Scientist: A tyrosine on one of the target's helices stands out at this site, with an arginine and hydrophobic side chains nearby. The target is the IS21-like transposase C-terminal domain-containing protein from Lactobacillaceae, and the binder is a 91-residue minibinder.

Target sequence: MVVFQNRKYSVPTRYIGNTVQIKHNDNTLWIYYNGELIRSHAISSKRFNYTRPDMEEIVRSDLYKNRDDDVIDEYVERNLKMFDEME

Starting binder: SFFEGLRELRKFVVKNREKLRAEPRRGKIVLLLPMAPIIFAAGGGGARSLSESEKRRVIDRFLEIAREALPDASEEEMRDLEKAFRRLLNQ

In silico complex, binder last:
Amino acid sequence: MVVFQNRKYSVPTRYIGNTVQIKHNDNTLWIYYNGELIRSHAISSKRFNYTRPDMEEIVRSDLYKNRDDDVIDEYVERNLKMFDEME
Amino acid sequence: SFFEGLRELRKFVVKNREKLRAEPRRGKIVLLLPMAPIIFAAGGGGARSLSESEKRRVIDRFLEIAREALPDASEEEMRDLEKAFRRLLNQ
């Protein structure tokens, strides 16, 4: 996760432990690693901002690698909702 | 700081305790694992290398809080959660 204006925004997990650069305008956040764009987000009032691909990576990573895509999607949607409800 | 991230984990667990308890075995782990990147984001606002002692302390506190949320989890399930968390830290 990257912190911007006291809110957290997801990146792919391979960038955990790496320094990133941030650019923004009034409504969009861009996250760069070594000059390469790795993620963009809509700027939001939500405490935690997971993109769907970043959440899906985590859900698939160790526990559901061989599971039905419908089951993966269900957990992804549930997790996204649970984080959206955090204050 | 990692302490702020661990506070966020406790809030998440308290708010979602009933959902976590109702979830089947491995589903409980899947619901908790996304807190790992949040804990490390709270550690500095940007990424930094973690010492092995820092990793151990964060993992121990994470597992302590997870055991409070998952009182019926087996030792095997808790070891699987630890492995998943450590894998994310070592990327």
């Amino acid at each position: 996760m990257v912190v911007f204006q006291n809110r957290k925004y997801s990146v792919p997990t391979r960038y955990i432990g790496n320094t990133v650069q941030i650019k923004h305008n009034d409504n969009t956040l861009w996250i760069y690693y070594n000059g390469e764009l790795i993620r963009s987000h809509a700027i939001s009032s939500k405490r935690f901002n997971y993109t769907r691909p970043d959440m899906e990576e985590i859900v698939r990573s160790d526990l559901y690698k061989n599971r039905d895509d419908d089951v993966i999607d269900e957990y992804v949607e549930r997790n996204l909702k649970m984080f959206d409800e955090m204050e | 700081s990692f302490f702020e991230g661990l506070r966020e984990l406790r809030k998440f667990v308290v708010k979602n305790r009933e959902k976590l308890r109702a979830e089947p075995r491995r589903g409980k782990i899947v619901l908790l694992l996304p807190m790992a990147p949040i804990i490390f984001a709270a550690g500095g606002g940007g990424a930094r290398s973690l010492s092995e002692s820092e990793k151990r302390r964060v993992i121990d506190r994470f597992l302590e809080i997870a055991r409070e949320a998952l009182p019926d989890a087996s030792e095997e399930e808790m070891r699987d959660l630890e492995k998943a968390f450590r894998r994310l830290l070592n990327q």

Colleague: That tyrosine is the target's Y75, met by the binder's E23 and V30. The binder's second helix runs across the target's hydrophobic residues, while its first helix and C-terminal end cover the flanks. Every structure and binding effect here is computed, and none is measured.

Scientist: Each variant puts swaps into the incumbent, the best binder so far. E4, on the first helix, only grazes the target's R47. Is binding worse or better with E4->M?

Colleague: Worse, in the prediction. Methionine finds no lasting contact and the binder moves, losing the hydrogen bond from its E23 to the target's Y75. Perhaps even a distant negative charge helps orient it beside the target's R47.

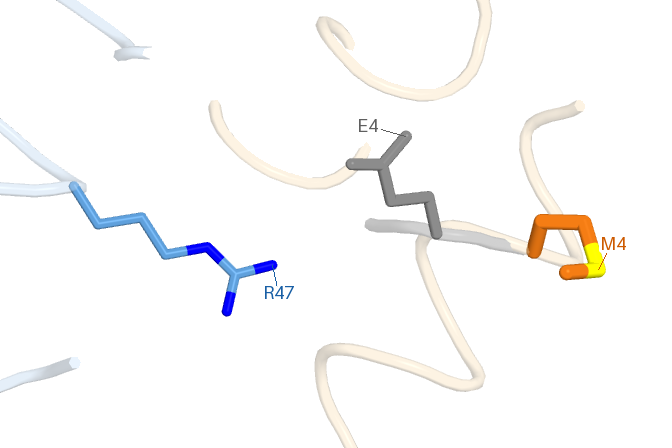
E4->M near the target's R47, with the old side chain gray, the new one orange and target residues blue. The close-ups each come from a single predicted structure, whose polar contacts are dashed; the text goes by what most predictions agree on, which may be fewer bonds.

Scientist: On the second helix, V30 sits against the target's V59, L63 and Y75, with a backbone hydrogen bond to N79, while A41 touches the target's M1 and K8. Evaluate V30->F + A41->I: better binder, worse binder, or equivalent?

Colleague: A worse binder, as modelled. I41 adds the target's V3, but F30 keeps only L63 of its old partners, picking up Y64 as the binder shifts. The ring may be too bulky there, though neither swap is isolated.

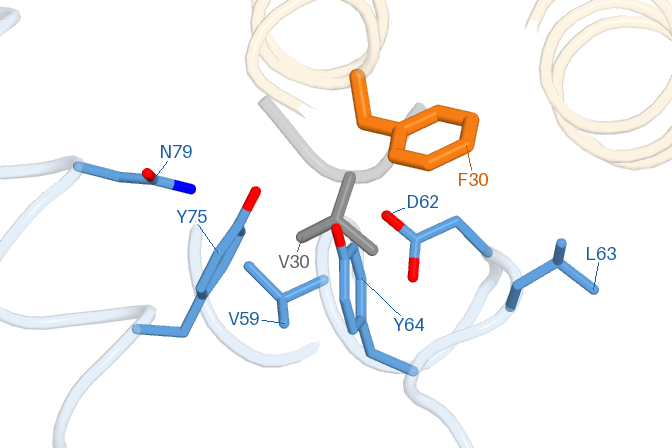
V30->F among the target's V59, L63, Y64, Y75 and N79.

Scientist: L31 touches the target's M82. I38 contacts its M1, F48 and F83, with a backbone hydrogen bond to K8. Up, down, or flat: binding after L31->N + I38->M?

Colleague: Predicted far down, with no reliable placement of the binder. A polar amide may suit a hydrophobic surface poorly, and methionine is more flexible than isoleucine, but their effects can't be separated.

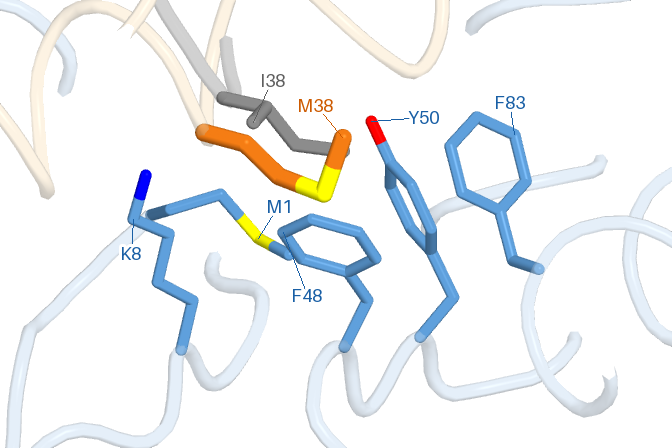
I38->M laid onto the earlier pose, beside the target's M1, K8, F48 and F83.

Scientist: From that same spot among the target's M1, F48 and F83, should I expect I38->V alone to leave binding intact, or change it?

Colleague: Expect a change for the better, so this becomes the incumbent. Valine touches the target's M1, K8 and F48, giving up F83, and the binder's P37 and K15 gain the target's I58 and M86 respectively. A shorter branched side chain plausibly lets the helix settle more closely.

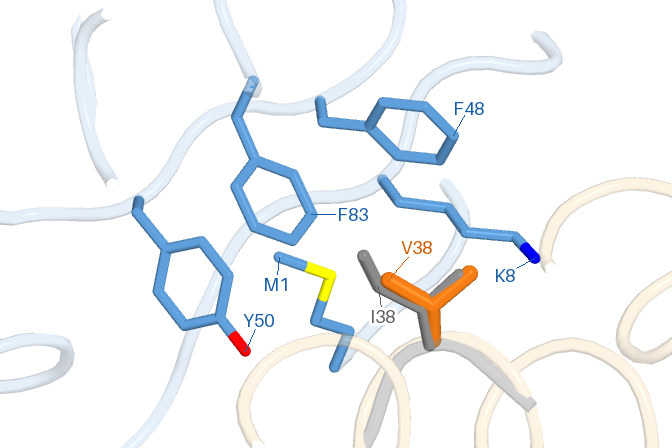
I38->V beside the target's M1, K8, F48 and F83.

Scientist: In the loop after the first helix, E23 hydrogen-bonds to the target's Y75 and forms a salt bridge with its R78. G27 makes a backbone hydrogen bond to the target's Y64. How would you rate E23->R + G27->I?

Colleague: Most likely very harmful; the prediction settles on no dependable pose. Arginine would face another positive charge, and isoleucine restricts a backbone that glycine leaves flexible. Either could be responsible.

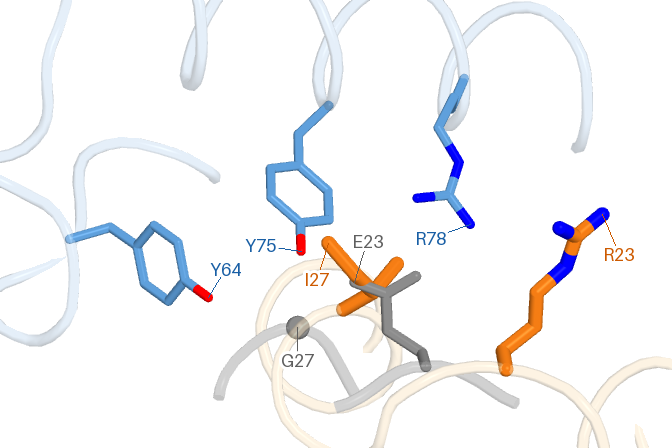
E23->R + G27->I laid onto the earlier pose, near the target's Y64, Y75 and R78.

Scientist: E23 has those same partners, and L31 now lies against the target's Y75 and M82. Is binding worse or better with E23->D + L31->N?

Colleague: Predicted far worse, again without a trustworthy pose. Aspartate keeps the charge but may lack the reach. Asparagine at 31 has now appeared in both pairs that include a change there and lost badly each time, so I suspect it too.

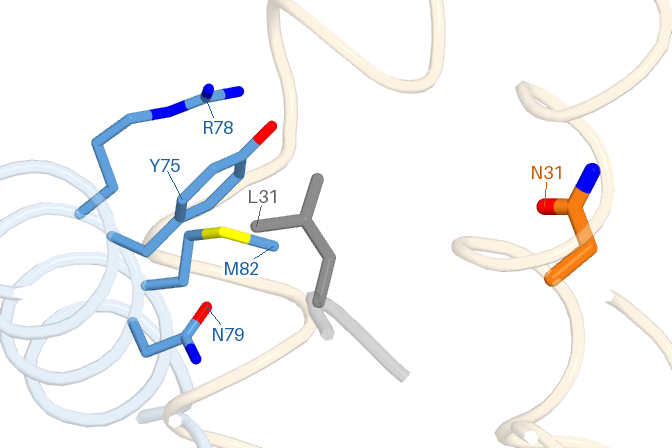
L31->N laid onto the earlier pose, near the target's Y75, R78, N79 and M82.

Scientist: F40, on the second helix, rests against the target's I16. Does F40->Y make a better, worse or equivalent binder?

Colleague: A much worse one, computationally. Tyrosine still touches the target's I16, but the binder's P37 loses the target's I58, and its K19 loses M82. The hydroxyl may be awkward to accommodate, though the contacts don't explain so large a drop.

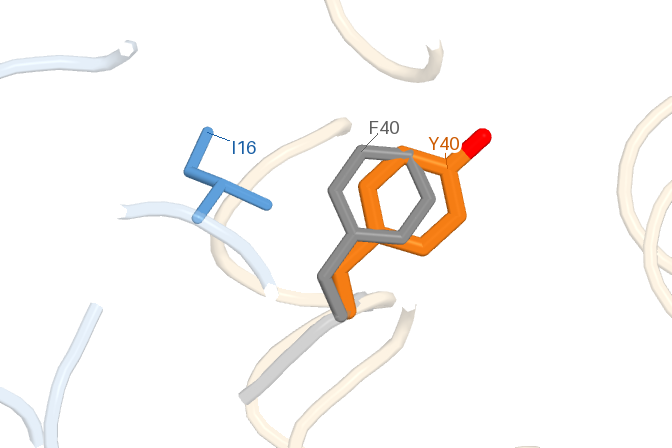
F40->Y beside the target's I16.

Scientist: P34 nestles among the target's Y50, M55, I58 and F83, its backbone hydrogen-bonded to Y50. R87, on the fourth helix, forms a salt bridge with the target's D62. Up, down, or flat after P34->T + R87->H?

Colleague: About flat in the prediction, and the incumbent stays. Threonine loses the target's M55 but adds a hydrogen bond to its N79. Histidine holds no lasting contact, and the binder repositions. Gains and losses may cancel.

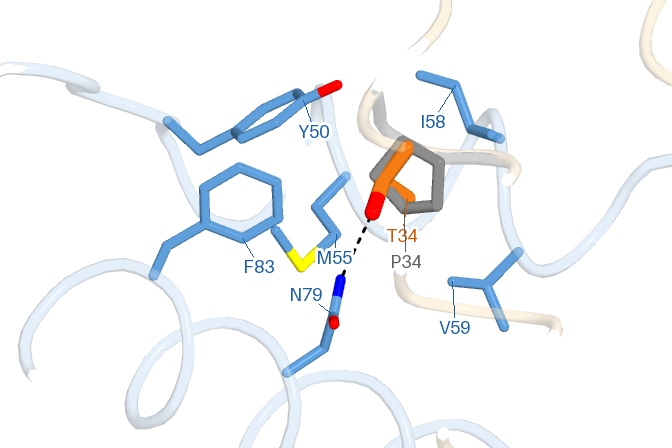
P34->T among the target's Y50, M55, I58, N79 and F83.

Scientist: I29, early in the second helix, touches the target's L63, while A47, in a loop, has no regular partner. Should I expect I29->W + A47->T to change binding?

Colleague: Yes, for the better as modelled, and both swaps join I38->V in the incumbent. Tryptophan spans the target's L63 and Y64, while threonine just brushes its G17. The binder's R25 also gains a salt bridge to the target's E74 and a hydrogen bond to Y75. The broad ring covering a hydrophobic patch is the likelier cause, but it isn't tested alone.

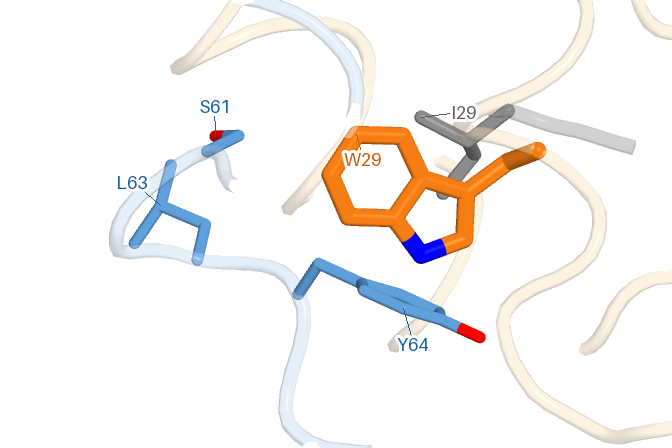
I29->W near the target's S61, L63 and Y64.

Scientist: The loop residue R26 only skims the target's Y64, and F40 still meets its I16. Rate R26->M + F40->Y.

Colleague: Very harmful, by the prediction. Methionine reaches the target's L63 and tyrosine touches its I16 and G17, but the binder's R25 loses its hold on the target's E74 and Y75. Given its earlier showing alone, F40->Y could account for the drop.

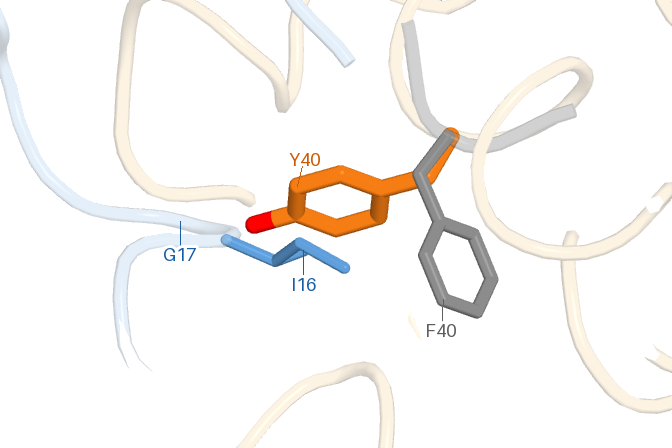
F40->Y beside the target's I16 and G17.

Scientist: R48, in a loop, hydrogen-bonds to the target's N18 and the backbone of G17. D80, on the fourth helix, touches the target's L63 and forms a salt bridge with K65. Worse or better with R48->A + D80->E?

Colleague: Predicted much worse. Alanine has no side-chain hydrogen bonds to offer and only grazes the target's G17. Glutamate makes no stable contact despite keeping the charge, perhaps because its length is a poor fit. Either loss could matter.

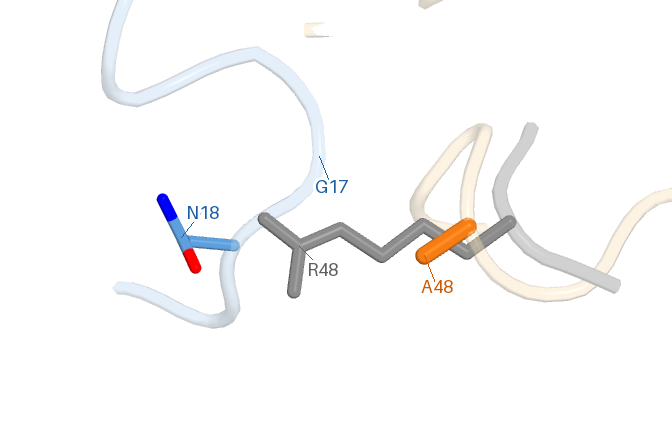
R48->A near the target's G17 and N18.

Scientist: Take D80->S alone, at that same contact with the target's L63 and K65. Better binder, worse, or equivalent?

Colleague: A far worse binder in the model. Serine hardly reaches the target's L63, the salt bridge goes, and the binder's R25 lets go of the target's E74 and Y75. Together with the glutamate variant, this suggests the position needs both aspartate's charge and its length.

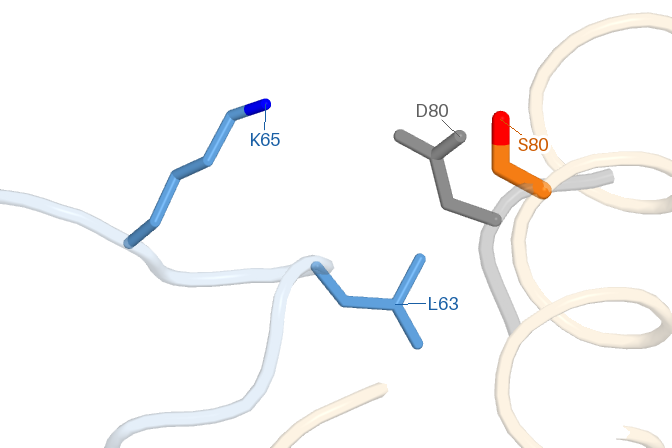
D80->S near the target's L63 and K65.

Scientist: F12, on the first helix, lies across the target's M82, F83 and M86. E23 still engages the target's Y75 and R78, close to the like-charged E74. Up, down, or flat after F12->L + E23->A?

Colleague: Sharply down in the prediction, with no credible docking. Leucine would offer less surface to the methionines and aromatic ring, and alanine can make neither of glutamate's polar links. I can't apportion the damage.

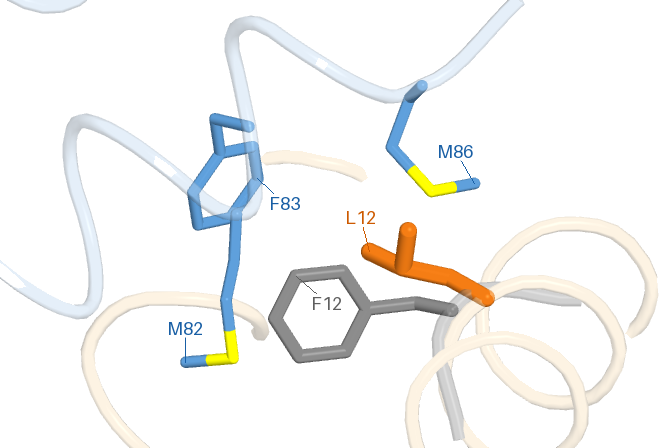
F12->L laid onto the earlier pose, beside the target's M82, F83 and M86.

Scientist: E23 pairs with the target's R78, and R87 with its D62. Should I expect E23->R + R87->I to leave binding intact?

Colleague: No, expect it to become much worse; the binder's placement is unresolved. Neither salt bridge could survive. The variant with histidine at 87 came out about level, so I lean toward the charge reversal at 23, although that position is never changed alone.

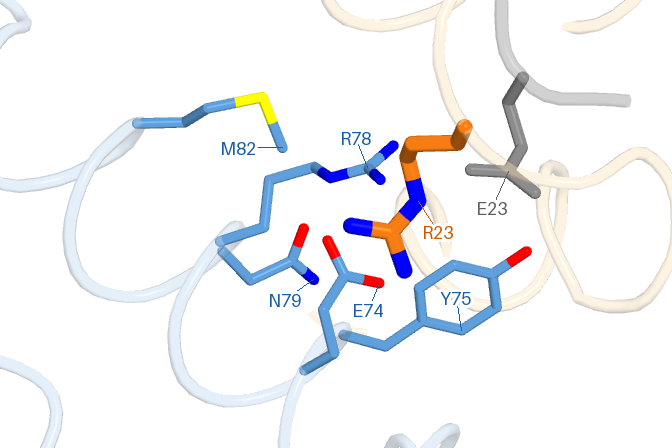
E23->R laid onto the earlier pose, near the target's E74, Y75 and R78.

Scientist: In this incumbent, L31 touches only the target's Y75. How does L31->Q rate?

Colleague: Most likely very harmful, with no convincing pose predicted. This single swap implicates position 31 directly. As with asparagine, a polar amide probably can't replace leucine's hydrophobic packing, whether against the target or within the binder.

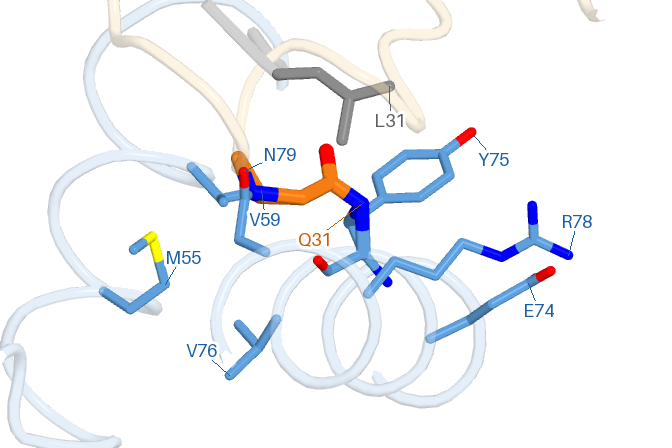
L31->Q near the target's V59, Y75, R78 and N79.

Scientist: R25, in a loop, lies along the target's V71 and Y75, hydrogen-bonding to Y75 and pairing with E74. R87 still pairs with the target's D62. Worse or better with R25->M + R87->E?

Colleague: Far worse, as computed. Methionine keeps no steady hold, and glutamate puts a negative charge beside the target's D62. Lost attraction and new repulsion may both contribute.

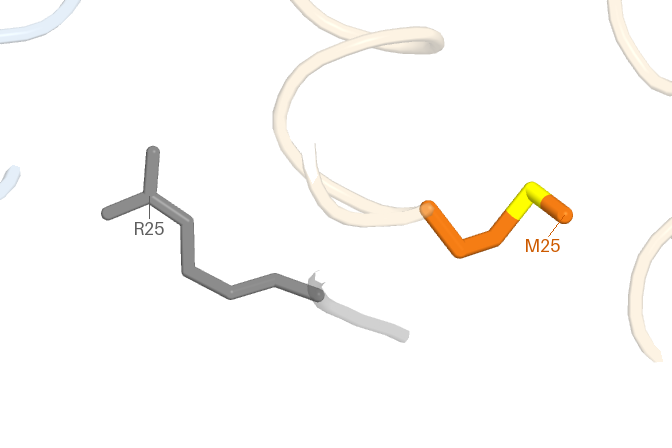
R25->M, with the old binder laid onto the new pose and no target residue close enough to draw.

Scientist: Q91, the binder's C-terminal residue, lightly brushes the target's T13, R14, I16 and G17. How would you evaluate Q91->A?

Colleague: A worse binder, in the prediction. Alanine still skims the target's T13 and G17. Farther off, the binder's W29 loses the target's Y64, and its R25 loses the hydrogen bond to Y75. Such faint local contacts don't readily explain that.

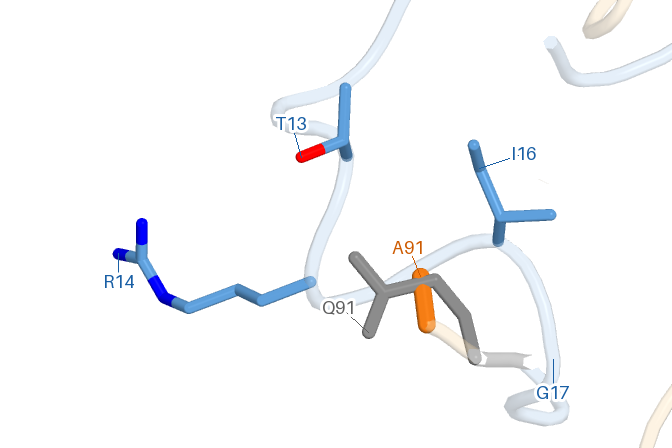
Q91->A near the target's T13, R14, I16 and G17.

Scientist: Again with L31 against the target's Y75: up, down, or flat after L31->Y?

Colleague: Predicted down, though less than with the amides. Tyrosine touches the target's Y75, R78, N79 and M82 and hydrogen-bonds to R78, yet the binder's W29 loses the target's Y64. The ring may preserve hydrophobic packing while its bulk disturbs the fit, so added contact need not help.

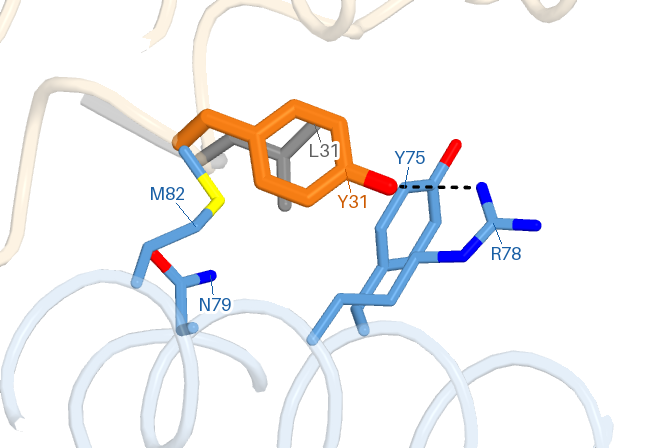
L31->Y among the target's Y75, R78, N79 and M82.

Scientist: Which design is best overall?

Colleague: The incumbent carrying I29->W + I38->V + A47->T. It is predicted to bind far better than the start, with a confidently modelled interface.

Final binder: SFFEGLRELRKFVVKNREKLRAEPRRGKWVLLLPMAPVIFAAGGGGTRSLSESEKRRVIDRFLEIAREALPDASEEEMRDLEKAFRRLLNQ

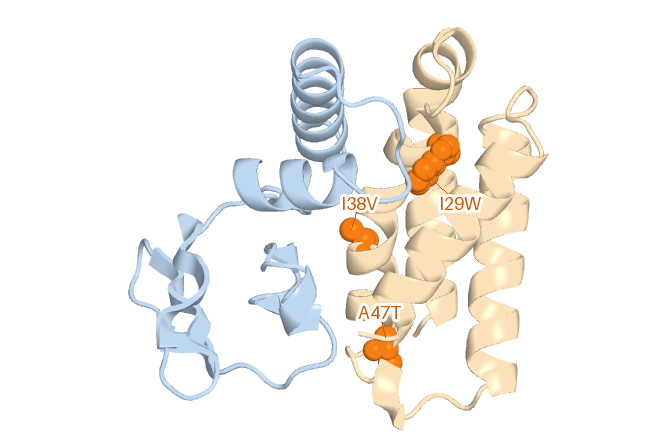
The final complex, with the target pale blue, the binder pale orange and the side chains of I29->W + I38->V + A47->T as orange spheres.

Scientist: So what does this target want from a binder?

Colleague: The predictions favor a closely fitted hydrophobic second helix: leucine at 31 against the target's Y75, valine at 38 by its M1 and F48, and phenylalanine at 40 on its I16. With support only from paired swaps, they also favor tryptophan at 29 over the target's L63 and Y64, compact valine at 30, and phenylalanine at 12 across the target's M82, F83 and M86. Proline at 34 sits among the target's Y50, I58 and F83, and threonine may be tolerated there.

Around that core, they favor matched polar partners, most clearly aspartate at 80 for the target's K65. Less certainly, they favor glutamate at 23 for the target's Y75 and R78, and arginines at 25 for its E74, at 48 for its G17 and N18, and at 87 for its D62. They disfavor amides or a bulky ring at 31, a hydroxyl on the ring at 40, and reversed charges at 23 or 87. Even the lightly engaged E4 and Q91 are predicted to do better than the replacements tried.